# Mutating a minibinder against a Chloroflexota dinucleotide-binding enzyme

Our target is a dinucleotide-binding enzyme from Chloroflexota.

Target sequence: MRIAILGSGSVGSGLARGWSRLGHSVVIGSRAPESERLGDLVAEIGNGVQVTSLTESVVRADVVVLAVPWQAAEESVMVLGDLSGYTLIDATNPFVKGLNIGVNQDESGGELVAEWATGANVVKALNIVDARLLDGRKLDSRQISIPICGDDEDSKQIVIRLTAELGFDTVDAGSLSNSILLENLALLMIRLSMKKNLDNEIGFRVLRD

Starting binder: MLTEEQLEFAREAGRKFAENPEKFSSFVEALDENGIEYFDLMDQIKEDIKKKLEEKGLPHPGFDVDNIANVLFLED

Computed backbone of the complex, before any changes:
């Protein structure tokens, strides 16, 4: 697939490594695509990964991934214009002061992204995973489960396939309205990862009979 | 490496953005106009967080580390 990843931080670069290794065509979208830092990153990843502006990155993309800091999410999405027909993976967490969820009780980060990304099929996914695990290289022995949610079934199936290829046990957690549950799960994961005597590369697993 | 003057400017700019968030690009532009590259700032913040956690014997947070660093900086 052609995958546009918005953001070059730990989450975006991890996914770029993982999916490009698996043979996907990856483009990193950035507000500063000409930077030396991004040139070094692309050279390090290899596998034909490209860097462009945010708007250029989504041209001909099959899937768009939102992996910028939450504080940049609205602006990064709004600059793209009409995203009708796109599958958009929201990998962000709406964290604010004190590492708390910074949206109203009746909202979520995923639902806000859907409001900003006009016409897109938003799938909340990959927001509960330590960035060091997102390239999939450490997953074979861990069997980590991730919930996803969204309102478009075809888009959720695309995301299930892409995340399963990385090595995740991907669980459909229903409609996009469940994004707040996934975002609170991410907050719990952060708090657990910071506890003394825990390995901070932890994950959850859905046990099945 | 950022100078202390650059760090102090960046903290004030971050605080103003956190109090009246409009556009993240305006925050980054203010940094650029003062010779501060955003990712250099973020790298320094992440290093400071890492050092403080090591002093307390706590694990380094790898989970969404860029967002966490940004939140801690902007919400100070």
């Amino acid at each position: 697939m052609r995958i546009a990843i918005l953001g070059s931080g730990s989450v975006g670069s991890g996914l770029a490594r993982g999916w490009s290794r698996l043979g996907h065509s990856v483009v990193i979208g950035s507000r500063a695509p000409e930077s030396e830092r991004l040139g070094d990153l692309v050279a390090e990843i290899g596998n034909g990964v490209q860097v462009t502006s945010l708007t250029e990155s989504v041209v001909r993309a099959d899937v768009v991934v939102l992996a910028v800091p939450w504080q940049a999410a609205e602006e990064s999405v709004m600059v793209l214009g009409d995203l009708s027909g796109y599958t958009l993976i929201d990998a962000t967490n709406p964290f604010v002061k004190g590492l708390n969820i910074g949206v109203n009780q009746d909202e979520s980060g995923g639902e806000l992204v859907a409001e900003w990304a006009t016409g897109a099929n938003v799938v909340k996914a990959l927001n509960i995973v330590d960035a060091r695990l997102l390239d999939g290289r450490k997953l074979d022995s861990r069997q980590i489960s991730i919930p996803i949610c969204g309102d478009d079934e075809d888009s959720k199936q695309i995301v299930i396939r892409l995340t399963a290829e990385l090595g995740f046990d991907t669980v459909d957690a229903g409609s996009l309205s469940n994004s707040i549950l996934l975002e609170n799960l991410a907050l719990l994961m952060i708090r657990l990862s910071m506890k003394k005597n825990l390995d901070n590369e932890i994950g959850f697993r859905v046990l099945r009979d | 490496m950022l100078t202390e003057e650059q760090l102090e400017f960046a903290r004030e700019a971050g605080r103003k953005f956190a109090e009246n968030p409009e556009k993240f690009s305006s925050f980054v532009e203010a940094l650029d106009e003062n010779g501060i590259e955003y990712f250099d700032l973020m790298d320094q913040i992440k290093e400071d967080i890492k050092k403080k956690l090591e002093e307390k014997g706590l694990p380094h947070p790898g989970f969404d580390v860029d967002n966490i660093a940004n939140v801690l900086f902007l919400e100070d």

Every structure and binding effect here is a computed prediction, and nothing is measured.

## L58->K, V65->R and N67->H

We begin with the starting binder as the template, meaning the best design so far. Its loop residue L58 rests against target K196. In helix 4, V65 grazes target S10, and N67 hydrogen-bonds to the backbone of target N93.

If L58->K, V65->R and N67->H were made, binding would probably be severely compromised. No reliable bound arrangement emerges, so contacts can't tell us which mutation is responsible.

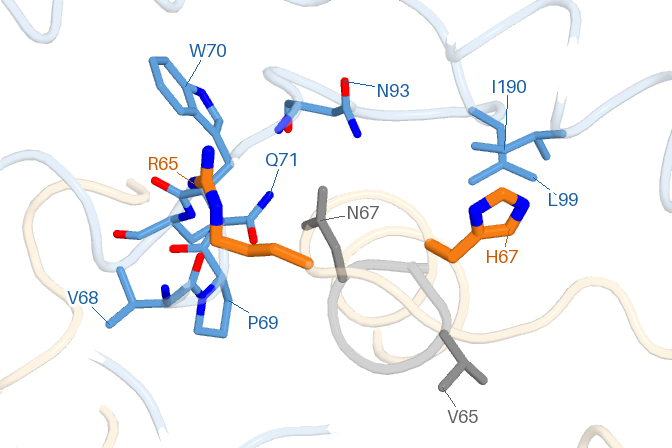
N67->H and V65->R are overlaid on the template's pose near target P69, W70 and N93, with old side chains gray, new ones orange and target residues blue. In every panel, a dashed line is a polar contact in that particular model; the description keeps to bonds found in a majority of the models.

## S25->H, P59->N and D66->N

Binder S25, in helix 2, hydrogen-bonds to target E75. Loop residue P59 touches target M194, K195 and N200, while D66, in helix 4, meets target G9 and hydrogen-bonds to S10.

Honestly, this mutant looks like a big step backward in predicted binding. It has no trustworthy pose, so disrupted hydrogen bonding is only a guess.

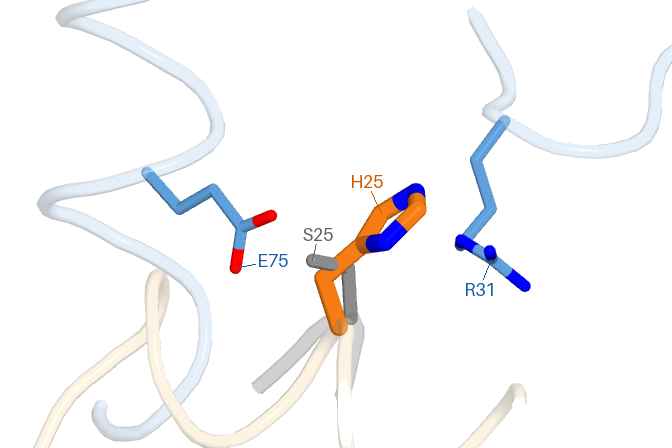
S25->H is overlaid on the template's pose beside target R31 and E75.

## F39->M, D66->M and L74->V

Binder F39, in helix 3, lies against target R37. In helix 4, D66 bonds to target S10 and L74 touches target Q71.

Basically, these mutations push predicted binding sharply downward. The binder's placement is uncertain, though methionine would be a poor substitute for aspartate as a hydrogen-bond acceptor.

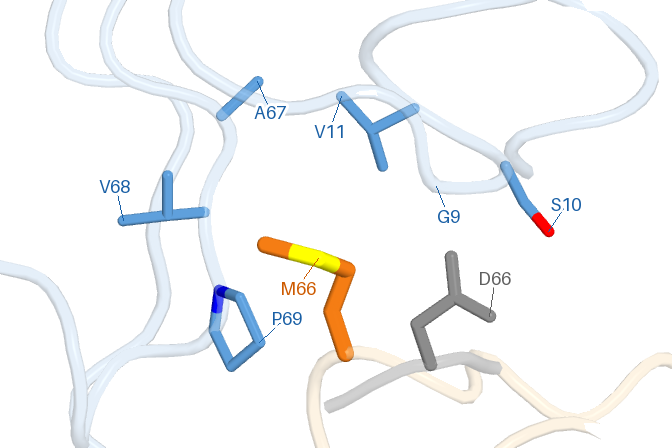
D66->M is overlaid on the template's pose near target G9, S10 and V11.

## F24->Y, G62->A and I68->F

Three changes are made to the binder. F24, in helix 2, sits against target Q71 and A72; loop residue G62 pairs backbones with target A131; and I68, in helix 4, touches target L99 and I190.

The predicted outcome for binding is a steep decline, with no dependable pose. Every replacement is larger, so crowding is plausible.

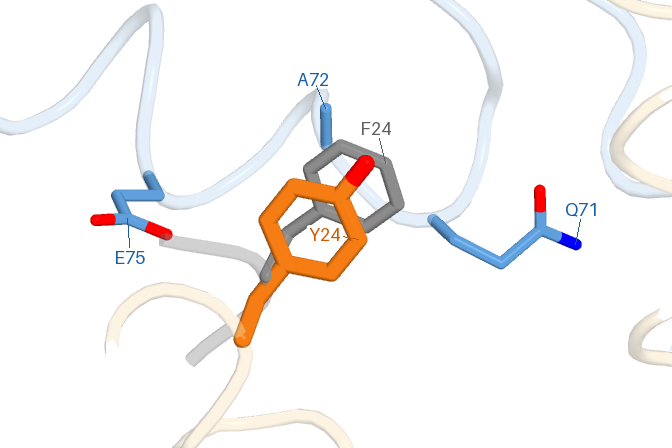
F24->Y is overlaid on the template's pose beside target Q71, A72 and E75.

## G57->W and E75->Q

Binder loop residue G57 only brushes target K196, and the binder's own E75, in helix 4, leans on target K97.

Predicted binding with G57->W and E75->Q roughly holds, and we keep the template. Tryptophan still just brushes the target, glutamine keeps the lysine contact, and binder L53 now meets target M194. A negative charge at binder position 75 seems dispensable.

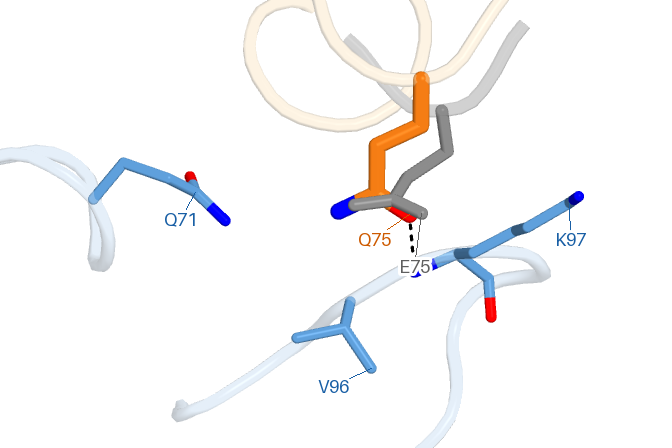
Binder E75->Q appears with target Q71, V96 and K97.

## E29->D, I68->V and N70->L

Binder E29, in helix 2, has no lasting partner on the target. In helix 4, I68 touches target L99 and I190, and N70 hydrogen-bonds to target Q71.

If these mutations were made, binding would probably be greatly improved, so this design becomes the template. D29 forms a salt bridge with target R31, V68 nestles against target F95 and L99, and L70 covers target P69 and Q71. Binder D43 also gains a salt bridge with target R37. Better charge pairing and a snugger nonpolar fit may both contribute, but we can't separate them.

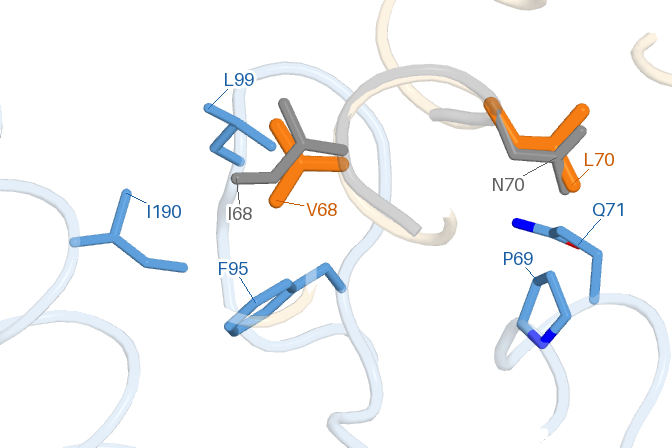
I68->V and N70->L appear with target P69, Q71, F95, L99 and I190.

## F24->W, D29->N and D64->S

In our new template, F24 rests on target Q71 and A72, D29 pairs with target R31, and loop residue D64 hydrogen-bonds to target N93.

Honestly, the prediction makes this mutant look like a step backward. W24 keeps the old contacts, but N29 offers the arginine only a hydrogen bond, and S64 lets go of target N93. Binder D43 loses its salt bridge and G62 its backbone bonds. A weaker polar network is the likely cost.

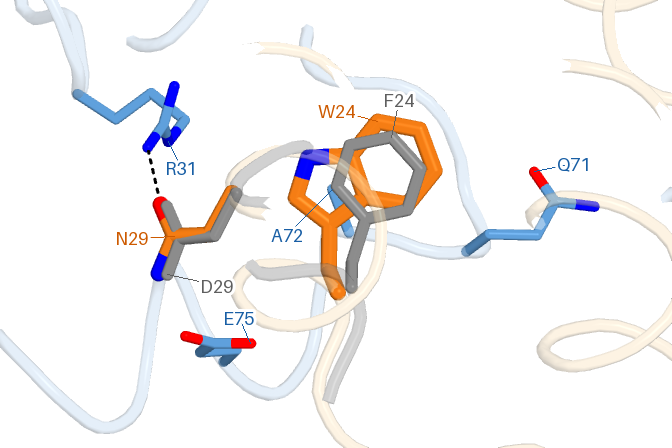
F24->W and D29->N appear with target R31, Q71, A72 and E75.

## K23->D, P59->N and N67->F

Binder loop residue K23 skims target E75, and P59 touches target M194, K195 and N200. Binder N67 sits against target P69 and bonds to the backbones of W70 and N93.

Basically, this trio pushes predicted binding far downward. N59 gains hydrogen bonds to target M194, K195, K196 and L198, yet D23 and F67 have no stable partners, and binder F24 and S25 lose their backbone bonds to target E75. Apparently, new loop bonds can't repay those losses.

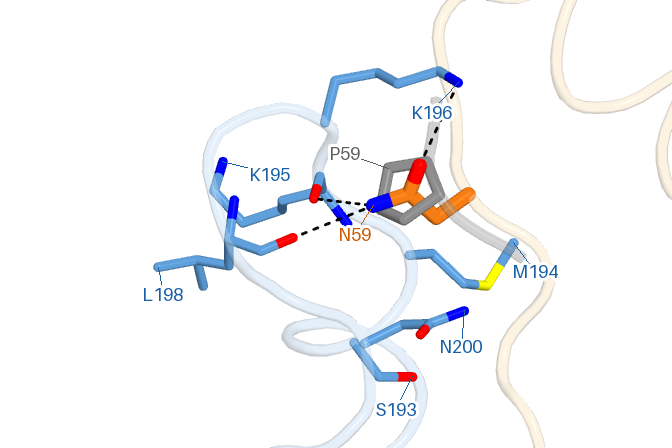
P59->N appears with target M194, K195, K196, L198 and N200.

## G62->K and N67->M

Two changes are made to the binder: at G62, whose backbone bonds to target D130 and A131, and at N67, which bonds to target W70 and N93.

The expected outcome for binding is a decline. K62 switches to target R132 and N200, while M67 settles against target F95 and L99. Binder F63 also slips off target S193 and I202. The new nonpolar contacts seem a poor trade for the original hydrogen bonds.

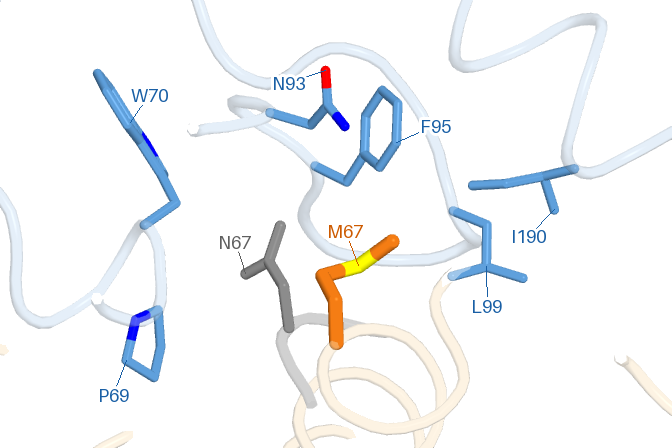
N67->M appears with target W70, N93, F95 and L99.

## D66->T and E75->S

Binder D66 hydrogen-bonds to both the backbone and side chain of target S10. Binder E75 touches target K97 and bonds to the backbone of G98.

Predicted binding with D66->T and E75->S worsens. S75 keeps both contacts, but T66 hardly reaches target G9 and S10, and binder D43 loses its salt bridge. Suspicion falls on the missing carboxylate at 66, though the pair doesn't isolate it.

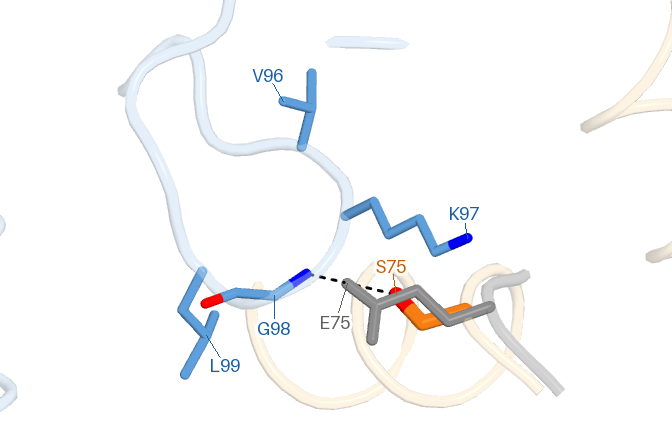
Binder E75->S appears with target V96, K97, G98 and L99.

## L53->P, D66->N and L74->P

Binder L53, in helix 3, grazes target M194. In helix 4, D66 holds target S10 and L74 touches target Q71.

If these mutations were made, binding would probably be badly compromised. No convincing pose is found. Prolines tend to break helices, and position 66 again loses its charge; either could matter.

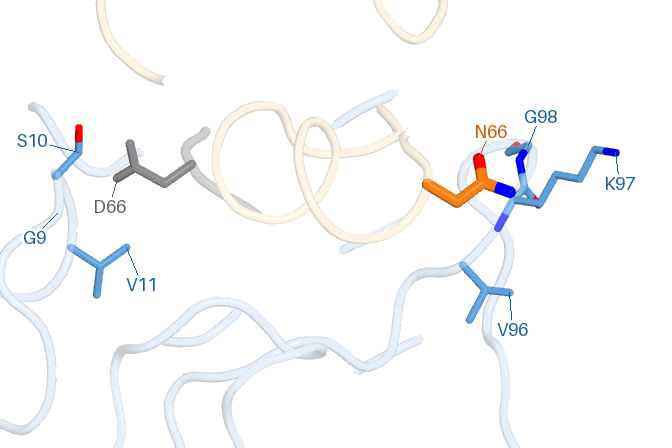
D66->N is overlaid on the template's pose near target G9, S10 and V11.

## H60->M and D66->E

Binder loop residue H60 bonds through its backbone to target N200. Binder D66 touches target G9 and hydrogen-bonds to S10.

Honestly, this mutant looks like an improvement in predicted binding, and it becomes the template. M60 keeps the backbone bond. E66 keeps the hydrogen bonds and now also presses against target S10, while binder K23 closes on target E75. Perhaps the longer acid fits more closely while preserving the carboxylate, although methionine may share the credit.

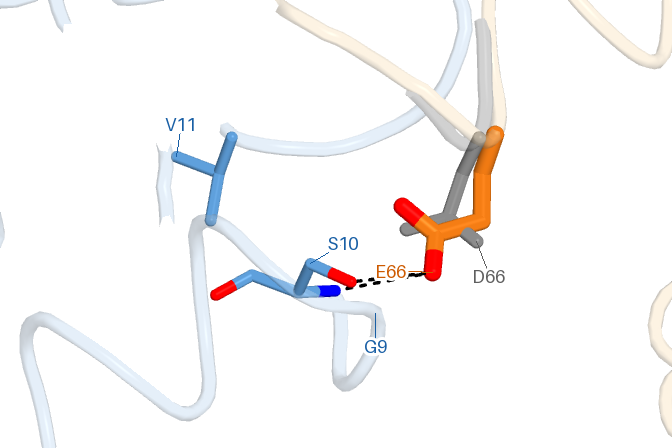
D66->E appears with target G9, S10 and V11.

## F24->A, V28->I and F39->L

In binder helix 2, F24 covers target Q71 and A72, and V28 just reaches target R31. Binder F39 lies against target R37.

Basically, these mutations drive predicted binding a long way down. A24 disengages, I28 meets target R31, A72 and E75, and L39 shifts to target L38. Binder S25 loses its bonds to target E75, and binder D29 ends up near that like charge. Removing the ring at 24 may let helix 2 slide.

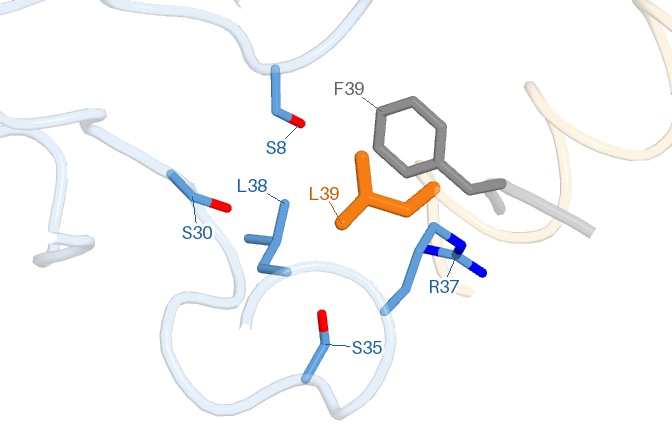
F39->L appears with target S8, R37 and L38.

## V28->D, M60->W and V68->L

The binder changes at V28, which grazes target R31; at M60, whose backbone bonds to target N200; and at V68, which touches target F95 and L99.

The predicted outcome for binding is a large decline, even though D28 gains a salt bridge with target R31 and W60 keeps the backbone bond. L68 trades target L99 for I190, and binder F63 and V71 lose some packing. Extra bulk may unsettle this hydrophobic patch.

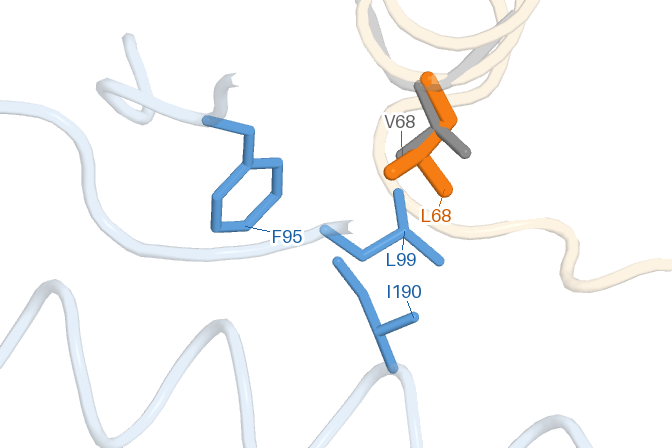
Binder V68->L appears with target F95, L99 and I190.

## F39->D and P59->V

In this template, F39 rests on target R37 and P59 on target N200.

Predicted binding with F39->D and P59->V holds about level, so the template stays. D39 adds a salt bridge to the arginine. V59 pairs backbones with target M194 and touches M194, K196 and N200, while binder G62 loses its bond to target D130. The contacts don't clearly explain why the gains bring no benefit.

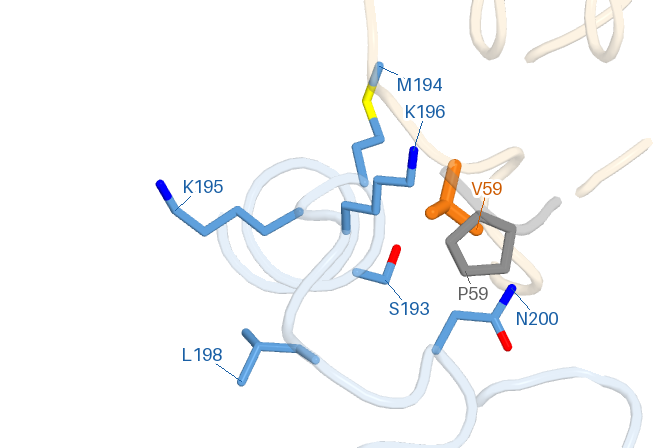
P59->V appears with target M194, K196 and N200.

## K23->R, N67->L and L70->H

Binder K23 touches target E75, N67 bonds to the target backbone at W70 and N93, and L70 covers target P69 and Q71.

If these mutations were made, binding would probably suffer greatly. R23 keeps its contact, but L67 meets target W70, N93 and F95 without hydrogen bonds, and H70 loses target P69. Binder D64 and V68 lose their contacts too. Again, the target backbone seems to need asparagine's amide, though histidine may add to the damage.

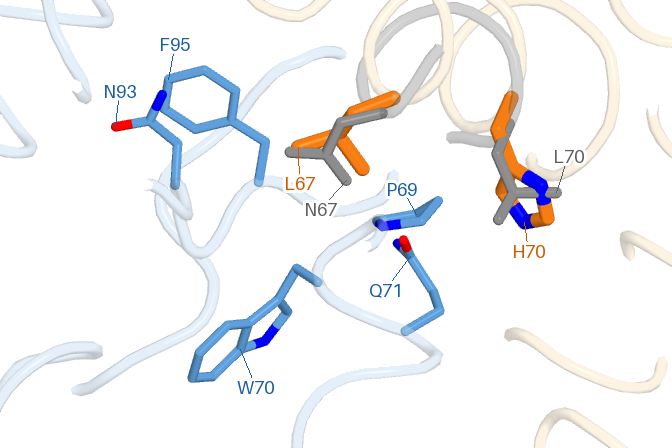
N67->L and L70->H appear with target P69, W70, Q71, N93 and F95.

## F24->T and V65->H

Binder F24 lies against target Q71 and A72, while V65 only skims target S10.

Honestly, this mutant looks like a major step backward for predicted binding. It can't be placed with confidence, so the lost ring and the added bulk at 65 both remain suspects.

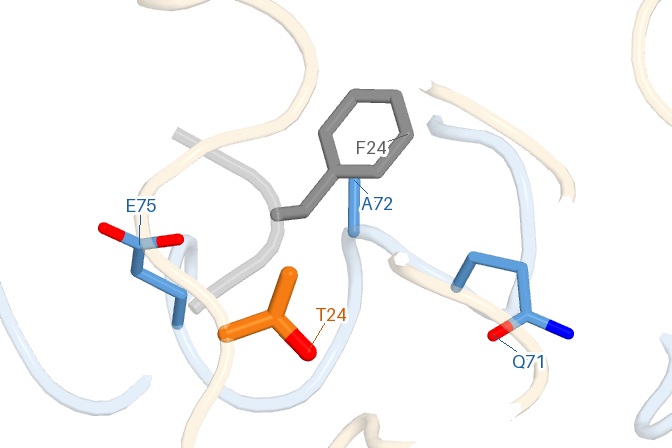
F24->T is overlaid on the template's pose beside target Q71, A72 and E75.

## F24->R, S25->T and M60->H

Binder F24 touches target Q71 and A72 and, like S25, hydrogen-bonds to target E75. Binder M60, bonded to target N200, returns to histidine.

Basically, these mutations push predicted binding steeply downward. R24 and T25 come away from the target, and H60 merely brushes target R132 and N200. Binder S26 now bonds to target E75, with the like-charged binder D29 close by, suggesting that helix 2 has shifted.

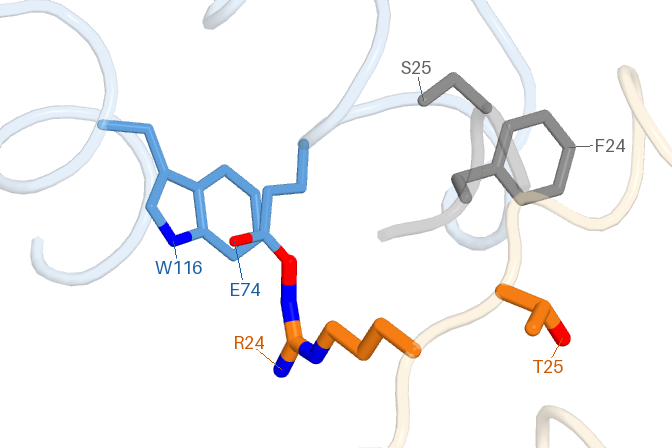
F24->R and S25->T appear near target E74 and W116, with the template overlaid on the new pose.

## What this target wants from a binder

The best design carries E29->D, H60->M, D66->E, I68->V and N70->L. Its interface is confidently modelled, and its predicted binding is far better than the starting binder's.

Final sequence: MLTEEQLEFAREAGRKFAENPEKFSSFVDALDENGIEYFDLMDQIKEDIKKKLEEKGLPMPGFDVENVALVLFLED

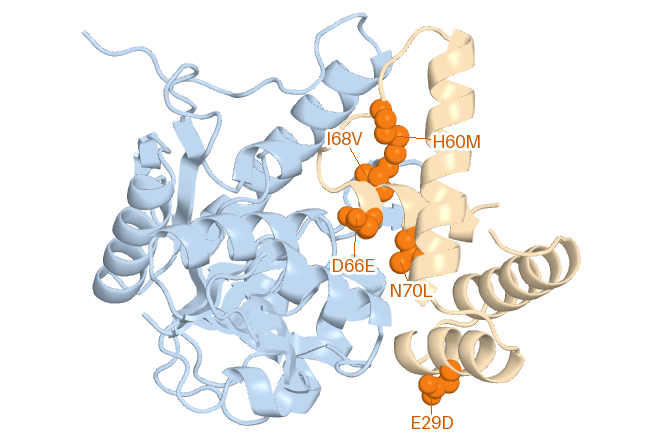
The final complex has the target in pale blue, the binder in pale orange and the side chains that differ from the start as orange spheres.

Because mutations come in groups, preferences at single positions are inferences. In binder helix 4, the predictions favor an acid at 66, glutamate in the best design, facing target G9 and S10, and asparagine at 67 for the target backbone at W70 and N93. They favor compact valines at binder 68 and 71 against target F95 and L99, and leucine at 70 over target P69.

In the preceding binder loop, they favor glycine at 62 for backbone pairing and aspartate at 64 for target N93. Binder F63, never varied, fills the hydrophobic patch around target I128, M189 and I190. In helix 2, they favor phenylalanine at 24 against target Q71 and A72, serine at 25 for target E75, and aspartate at 29 for target R31.

Binder positions 39, 57, 59 and 75 tolerate at least some changes. The predictions argue against neutralizing 66, replacing F24 or N67, enlarging 62 or 68, and putting prolines in helices. Extra contacts elsewhere don't appear to compensate for disturbing these anchors.